Minibinder variants against a Dyadobacter Hpt domain-containing protein

A methionine on one helix of the target, an Hpt domain-containing protein from Dyadobacter, offered a flexible, nonpolar surface in a site bordered by charged side chains. A 66-residue minibinder was varied against this site. All structures and outcomes here were computed predictions, and none was measured in a lab.

Target sequence: MTLNINSSLDVTYLSQVYGDDASIISMIFEAFVSDSYPRWMGLKQTLDAGNLAEAASVVHGIKPSFTMTGITWLRPKVEEMERAIKANADADTLFNFYAEISAELGPLIPILEEESKRLASL

Starting binder: MRERLKAAIRLIVKRLGNKVNEKNKEIYREFLEDLKDYAEAIDPDLGEELEKVIEKILEKVEEEAQ

In silico complex, binder last:
Amino acid sequence: MTLNINSSLDVTYLSQVYGDDASIISMIFEAFVSDSYPRWMGLKQTLDAGNLAEAASVVHGIKPSFTMTGITWLRPKVEEMERAIKANADADTLFNFYAEISAELGPLIPILEEESKRLASL
Amino acid sequence: MRERLKAAIRLIVKRLGNKVNEKNKEIYREFLEDLKDYAEAIDPDLGEELEKVIEKILEKVEEEAQ
Repeated sequence: MTLNINSSLDVTYLSQVYGDDASIISMIFEAFVSDSYPRWMGLKQTLDAGNLAEAASVVHGIKPSFTMTGITWLRPKVEEMERAIKANADADTLFNFYAEISAELGPLIPILEEESKRLASL
Repeated sequence: MRERLKAAIRLIVKRLGNKVNEKNKEIYREFLEDLKDYAEAIDPDLGEELEKVIEKILEKVEEEAQ
């Protein structure tokens, strides 16, 4: 990929889908940071409240954004979490999914922010 | 904020729709379905709109391959 996107993301997938369209990739990264990640962060309170119907809805709605941003390896874990929520898994199970995925997402957010700004300037 | 996001999604579908061909249609089918699902969670009317647009994109590619 000629855009030199940070290799912490699935640059092979990003190249396949977007090619060298820097502005589209910038918008996708911005959307994750400004929409998907805040909704993910709010999911903790939804799980704490035991509102599993809402939790399933949130996970379902943001699941595609993991693939779209090149965080492709987390998509299967998000799918597993969605299935566990729909199966009424216990709170410890759901919080373990949340904690594991959150630990990986945290370091990616500043990467997505920096890359979004860089790509917008090209 | 939400209106800017919806506008970006529409632009993405338009630009990527022009890149779809018989050789790459399965990769783009998967991606466009993900994009539609994301859009649907934001605004169901946008999701329905994109479903129709994506169907037309894929139909055109299949017709040109015949």

The starting binder, which served as the initial running best, laid helix 1 along target I24, M27 and I28. Helix 2 stretched from target V17 across that methionine, M68, to P64 and G61.

The first variant, Y38V, replaced a helix 2 tyrosine that hydrogen-bonded to target D35 and lay against P64, S65 and M68. The predicted call was worse. Valine kept target P64 and M68 but lost D35 and S65, probably for lack of reach and a hydroxyl.

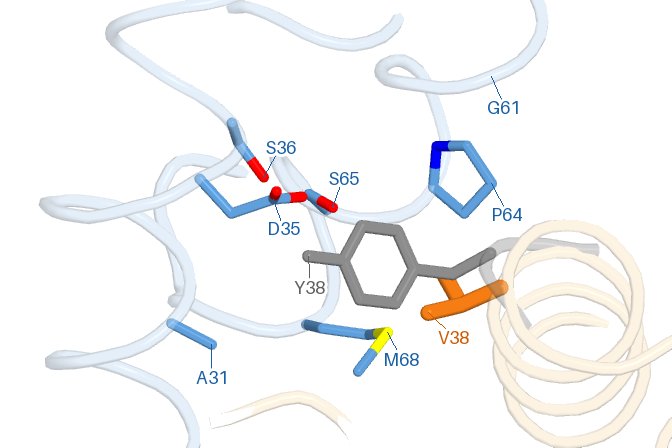
Y38V near target D35, P64, S65 and M68, with the old side chain gray, the new one orange and target residues blue. Throughout, dashed lines are the polar contacts of just the one model drawn; some don't hold up in repeat predictions, and the text doesn't count them.

Y38I changed the same tyrosine, while A41W enlarged a helix 2 alanine resting on target G61. Our calculations indicated that the pair strongly disfavored complex formation. Isoleucine retained only target P64 and M68, and tryptophan reached R39, V58 and G61. The lost hydrogen bond or the added bulk could have been responsible.

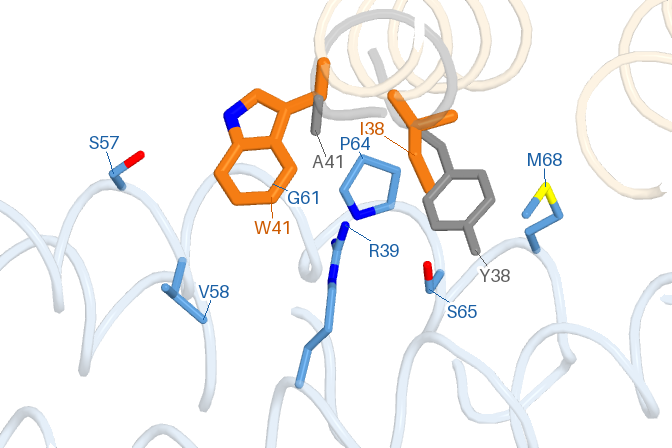
Y38I and A41W near target R39, V58, G61, P64 and M68.

Y38L put leucine in place of the ring spanning target D35 and M68. The predicted binding outcome against the running best was a loss. Leucine touched only target M68, suggesting that nonpolar character alone did not replace the tyrosine's contacts here.

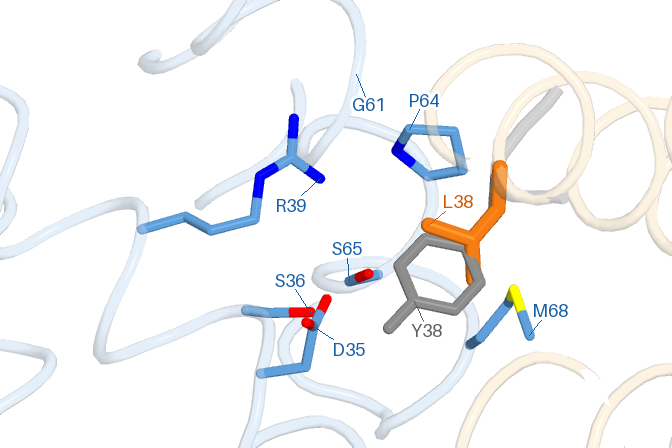
Y38L near target D35, P64, S65 and M68.

R15I removed a helix 1 arginine that salt-bridged target D21, hydrogen-bonded to S23 and touched I24; F31D removed a helix 2 ring from target V17, Y18 and M68. Swapping in both left a much weaker predicted binder. The pose shifted, and both new residues only grazed the target. A charge in a nonpolar patch and a broken salt bridge were both plausible costs.

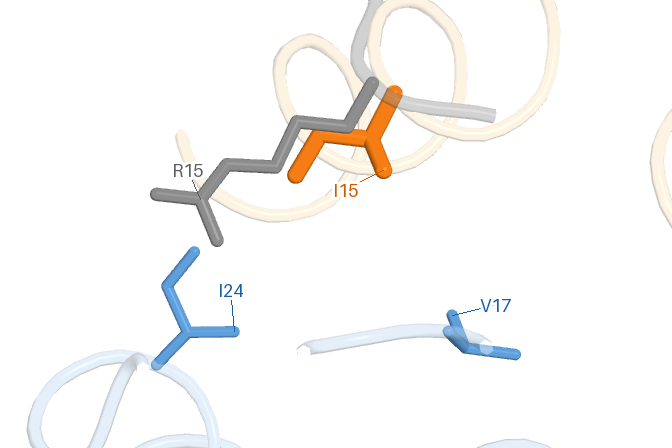
R15I near target V17 and I24, with the old binder laid onto the new pose.

R2K altered a helix 1 residue without lasting target contact, and D37M replaced a helix 2 aspartate that brushed target P64. The modelled consequence was greatly strengthened binding, and this became the running best. Methionine settled against target P64 and the binder shifted, bringing its F31 onto target Y13. Covering proline with a nonpolar side chain may have helped, though neither mutation was tested alone.

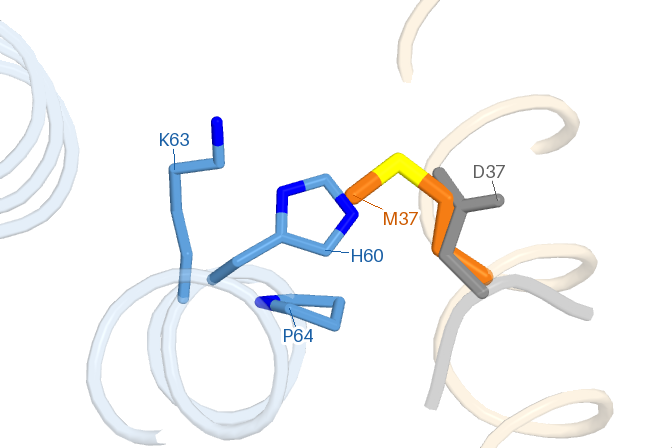
D37M near target H60, K63 and P64.

L11I changed a helix 1 contact with target I24, while D34F replaced a helix 2 aspartate that salt-bridged target R75, hydrogen-bonded to T67 and touched P64. The variant's predicted affinity sank far below the running best. In a shifted pose, isoleucine skimmed target M27, and phenylalanine lay against P64, T67, M68 and R75. That packing apparently could not make up for the polar bonds, although L11I may have contributed.

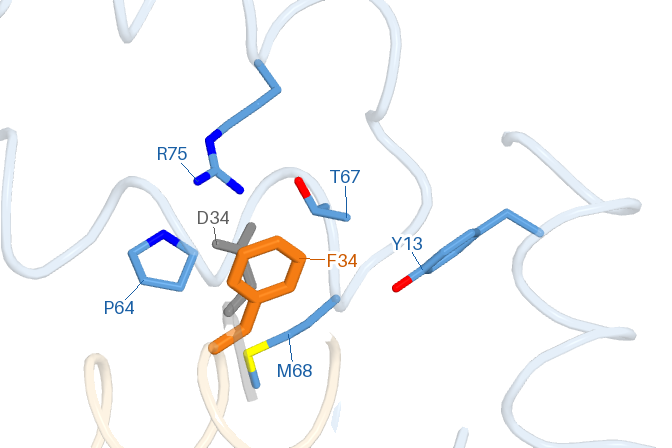
D34F near target P64, T67, M68 and R75.

A41S added a hydroxyl to the binder alanine, by then only lightly touching target G61. The computed call was better, and the mutation was carried forward. Serine hydrogen-bonded to target R39 and the G61 backbone as the pose adjusted. A small polar group probably suited this close approach to the target helix.

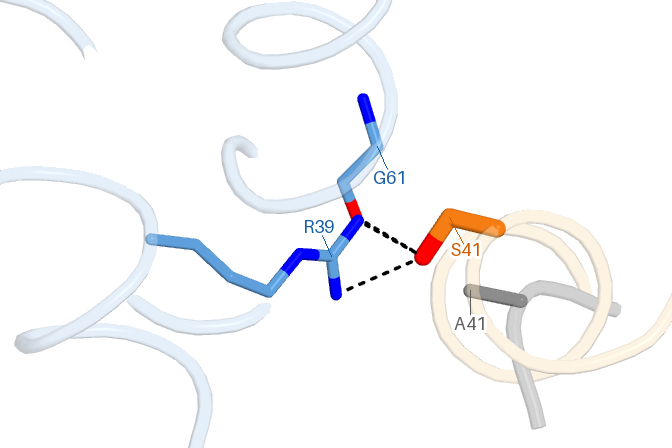
A41S near target R39 and G61.

I12F enlarged a helix 1 residue lying on target I24 and I28, and I27N replaced a helix 2 contact with target Q16. Our calculations indicated that these strongly disfavored complex formation. Phenylalanine traded target I28 for Y18, and asparagine held no lasting contact. Either loss of packing could have mattered.

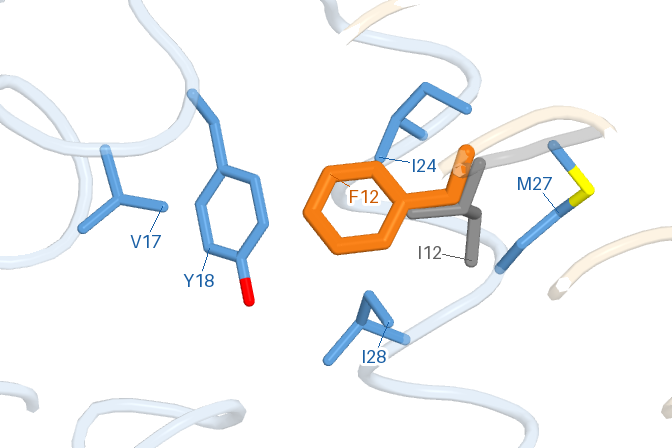
I12F near target Y18, I24 and I28.

I27V shortened the binder's contact with target Q16, alongside F31D at the ring covering target V17, Y18 and M68. The expected binding outcome was a loss. Valine let go of target Q16; aspartate hydrogen-bonded to Y13 and kept V17, but gave up Y18 and M68, probably a poor exchange.

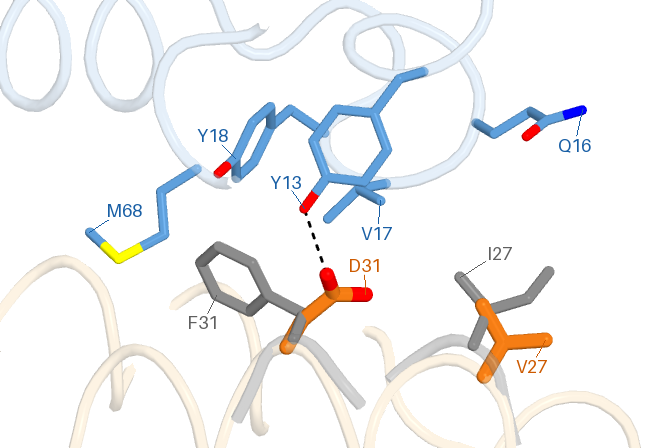
F31D and I27V near target Y13, Q16, V17, Y18 and M68.

I12L reshaped the side chain on target I24 and I28, with I27N again at the Q16 contact. Swapping these in left a much weaker binder in the predictions. Leucine, like phenylalanine, met target Y18 instead of I28, and asparagine hardly reached Q16. Because both variants at binder position 12 included I27N, the effects could not be separated.

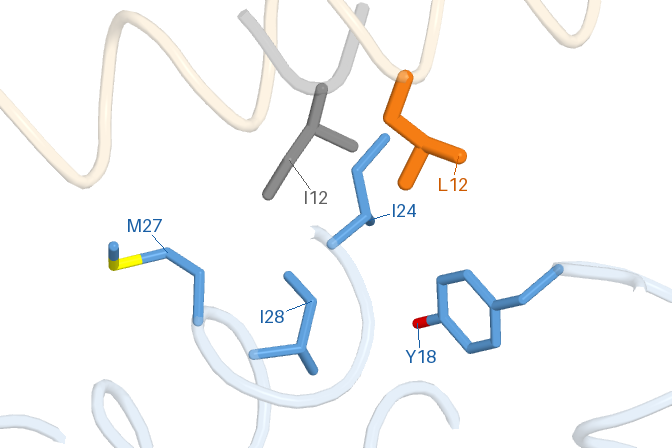
I12L near target Y18, I24 and I28.

Y28N replaced a helix 2 tyrosine that rested on target V17 and hydrogen-bonded to its backbone, while D34F removed the partner of target R75. The predicted consequence was weakened binding. Asparagine only grazed target V17, and phenylalanine touched P64, T67 and M68. Each position had surrendered a polar bond, which might explain the decline.

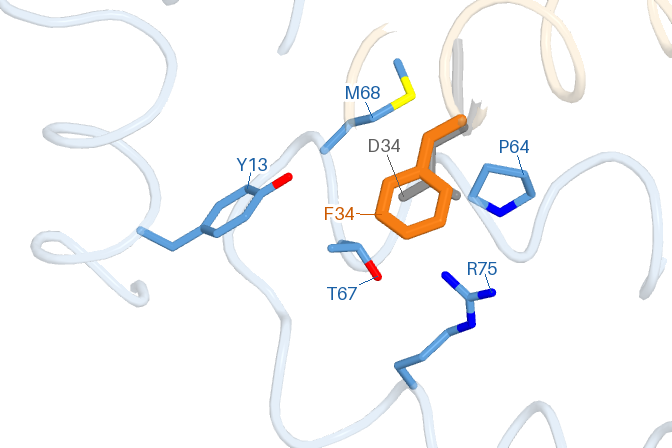
D34F near target P64, T67, M68 and R75.

D34Y alone replaced the aspartate that paired with target R75 and touched P64 and M68. The variant's computed affinity fell far below the running best. The binder moved, its new tyrosine hydrogen-bonding to target D35 and S36 while binder E30 took over target R75. The original pose seemed to favor a short acid over a large ring here.

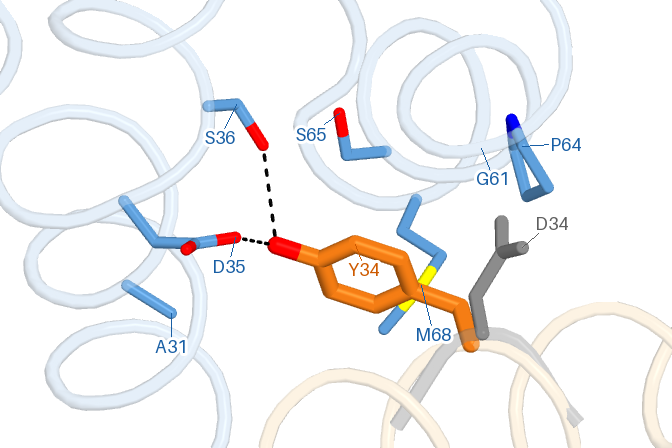
D34Y near target D35, S36, P64 and M68, with the old binder laid onto the new pose.

K19R changed a helix 1 lysine bonded to the target Y18 backbone, and M37D restored aspartate where methionine touched target H60 and P64. The predicted call was no real difference, so neither was kept. Arginine retained the bond and added a salt bridge to target D21, while aspartate merely brushed G61 and P64. The effects may have cancelled, or the methionine mattered less than its arrival had suggested.

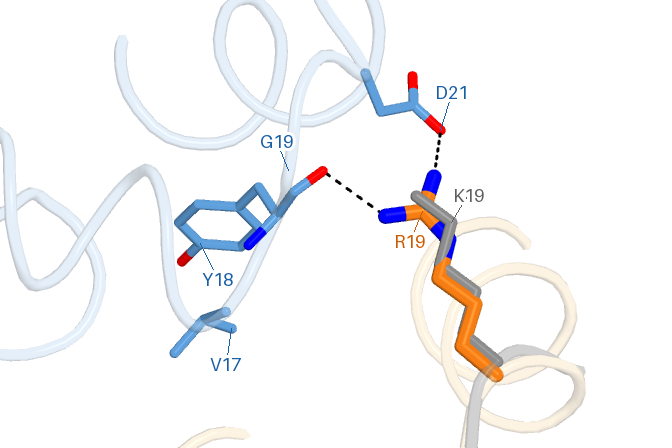
K19R near target Y18 and D21.

F31L and Y38H changed two binder rings, the first on target V17, Y18 and M68, the second on D35, P64 and M68. Our calculations indicated that complex formation was strongly disfavored. Leucine kept the same partners, and histidine hydrogen-bonded to target D35 and S36 but lost P64. These contacts did not readily explain so large a drop.

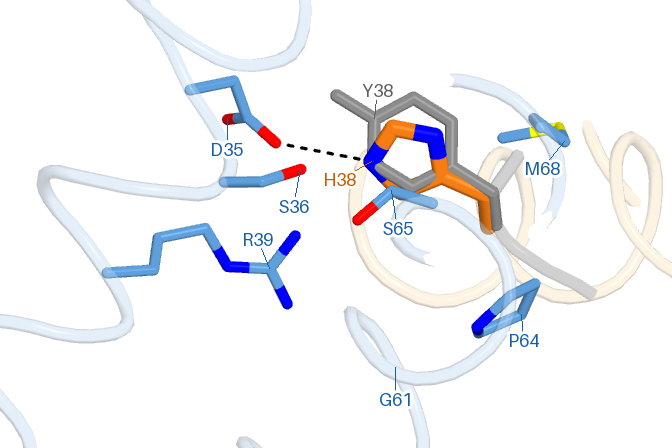
Y38H near target D35, S36, P64 and M68.

F31D by itself replaced the ring on target V17, Y18 and M68. Against the running best, the modelled binding outcome was a loss. Aspartate again bonded to target Y13 while leaving Y18 and M68. The mutation was thus harmful without I27V, probably because a carboxylate covered this nonpolar patch poorly.

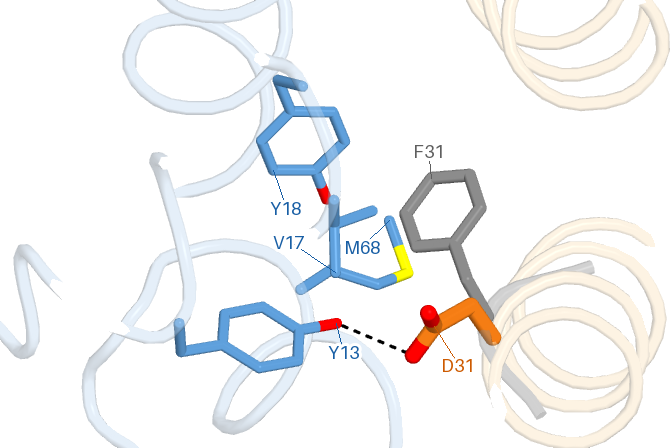
F31D near target Y13, V17, Y18 and M68.

R15H replaced the binder arginine engaging target D21, S23 and I24. Swapping it in left an about equally good predicted binder, and the arginine stayed. Histidine hydrogen-bonded to target D21 and touched I24, suggesting that a salt bridge was not essential there.

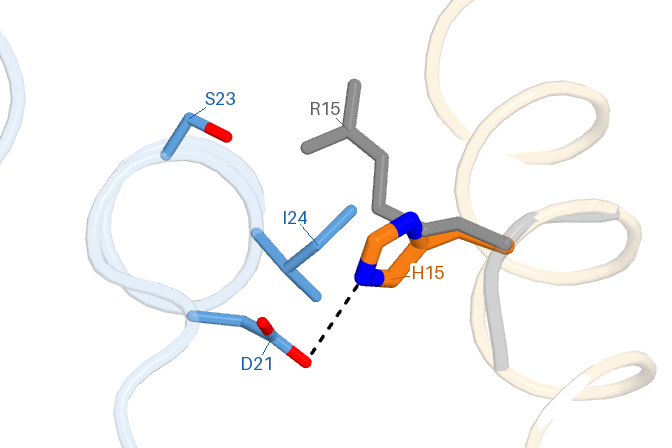
R15H near target D21, S23 and I24.

L35I altered a helix 2 leucine on target M68, and Y38L removed the tyrosine bonded to target D35. The expected consequence was preserved binding, and the running best stood. Both new residues touched target M68, leucine also met S65, and binder I42 reached target D35. This repacking may have offset the missing hydrogen bond, though the parent design also differed from that of the earlier Y38L.

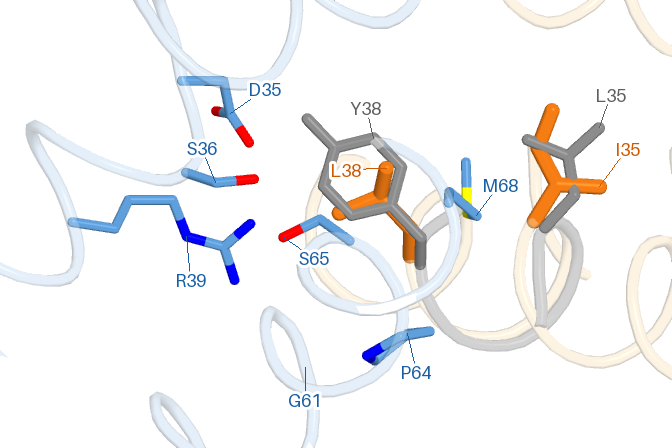
Y38L and L35I near target D35, S65 and M68.

K19L removed the binder amine that hydrogen-bonded to the target Y18 backbone. The variant's predicted affinity stayed about level with the running best, and it was not adopted. Leucine made no persistent contact, so the lysine's bond probably contributed little.

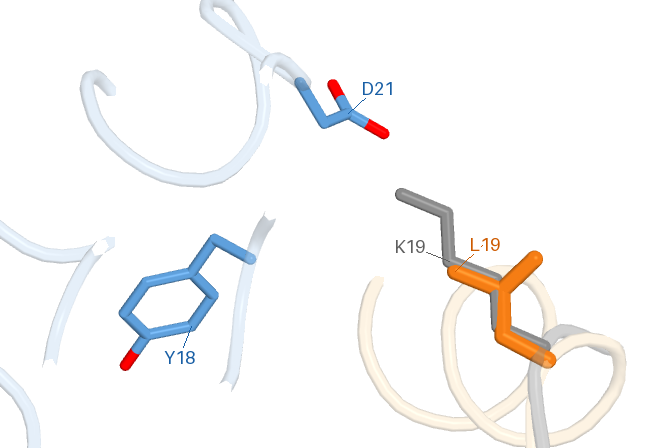
K19L near target Y18 and D21.

E30K and L32F changed two residues on binder helix 2, neither in regular contact with the target. The computed call was better, making this the running best. Neither new side chain engaged the target, so contacts did not explain the gain. Altered charge or packing within the binder was a possible cause.

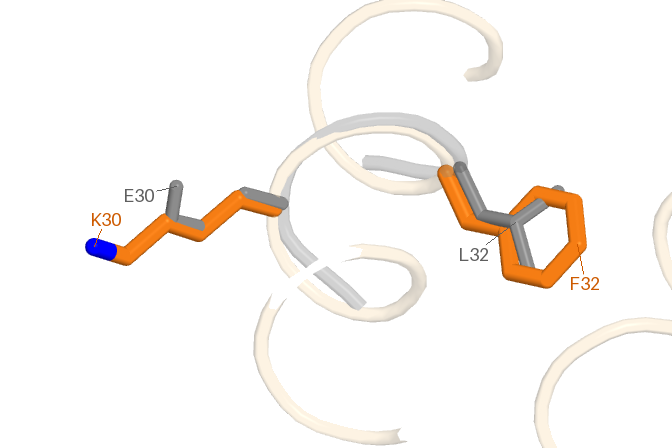
E30K and L32F, with no target residue close enough to be drawn.

The best design overall carried R2K, E30K, L32F, D37M and A41S. It had a confidently modelled interface and was predicted to bind far better than the start.

Final binder: MKERLKAAIRLIVKRLGNKVNEKNKEIYRKFFEDLKMYAESIDPDLGEELEKVIEKILEKVEEEAQ

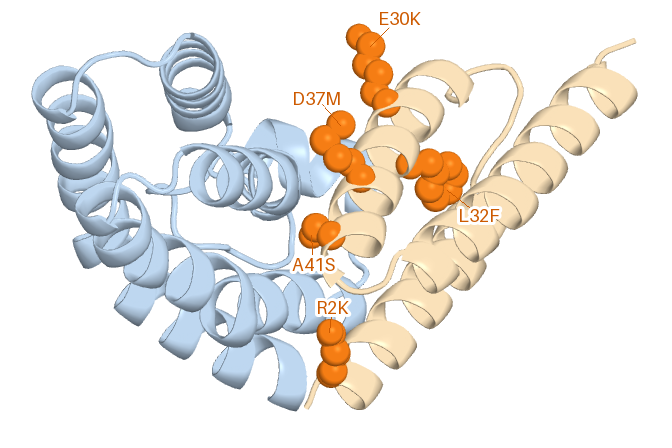
The final complex, with the target pale blue, the binder pale orange and side chains that differ from the start as orange spheres.

The predictions favored a binder that covered the target's nonpolar patches and met the polar groups around them. On helix 2, that meant phenylalanine at 31 over target V17, Y18 and M68, aspartate at 34 facing target R75, and a small hydrogen-bonding serine at 41 beside target R39 and G61. Tyrosine at binder 38 linked target D35 and M68, although leucine was tolerated alongside L35I. Methionine at binder 37, over target P64, was a likely but unproven help.

Evidence from paired mutations also supported keeping binder I12 on target I24 and I28, binder I27 on target Q16, and binder Y28 on target V17. Helix 1 allowed some freedom, accepting histidine at 15 and leucine at 19. The predictions argued against an acid at binder 31, an aromatic ring at 34, and shortening 38 on its own.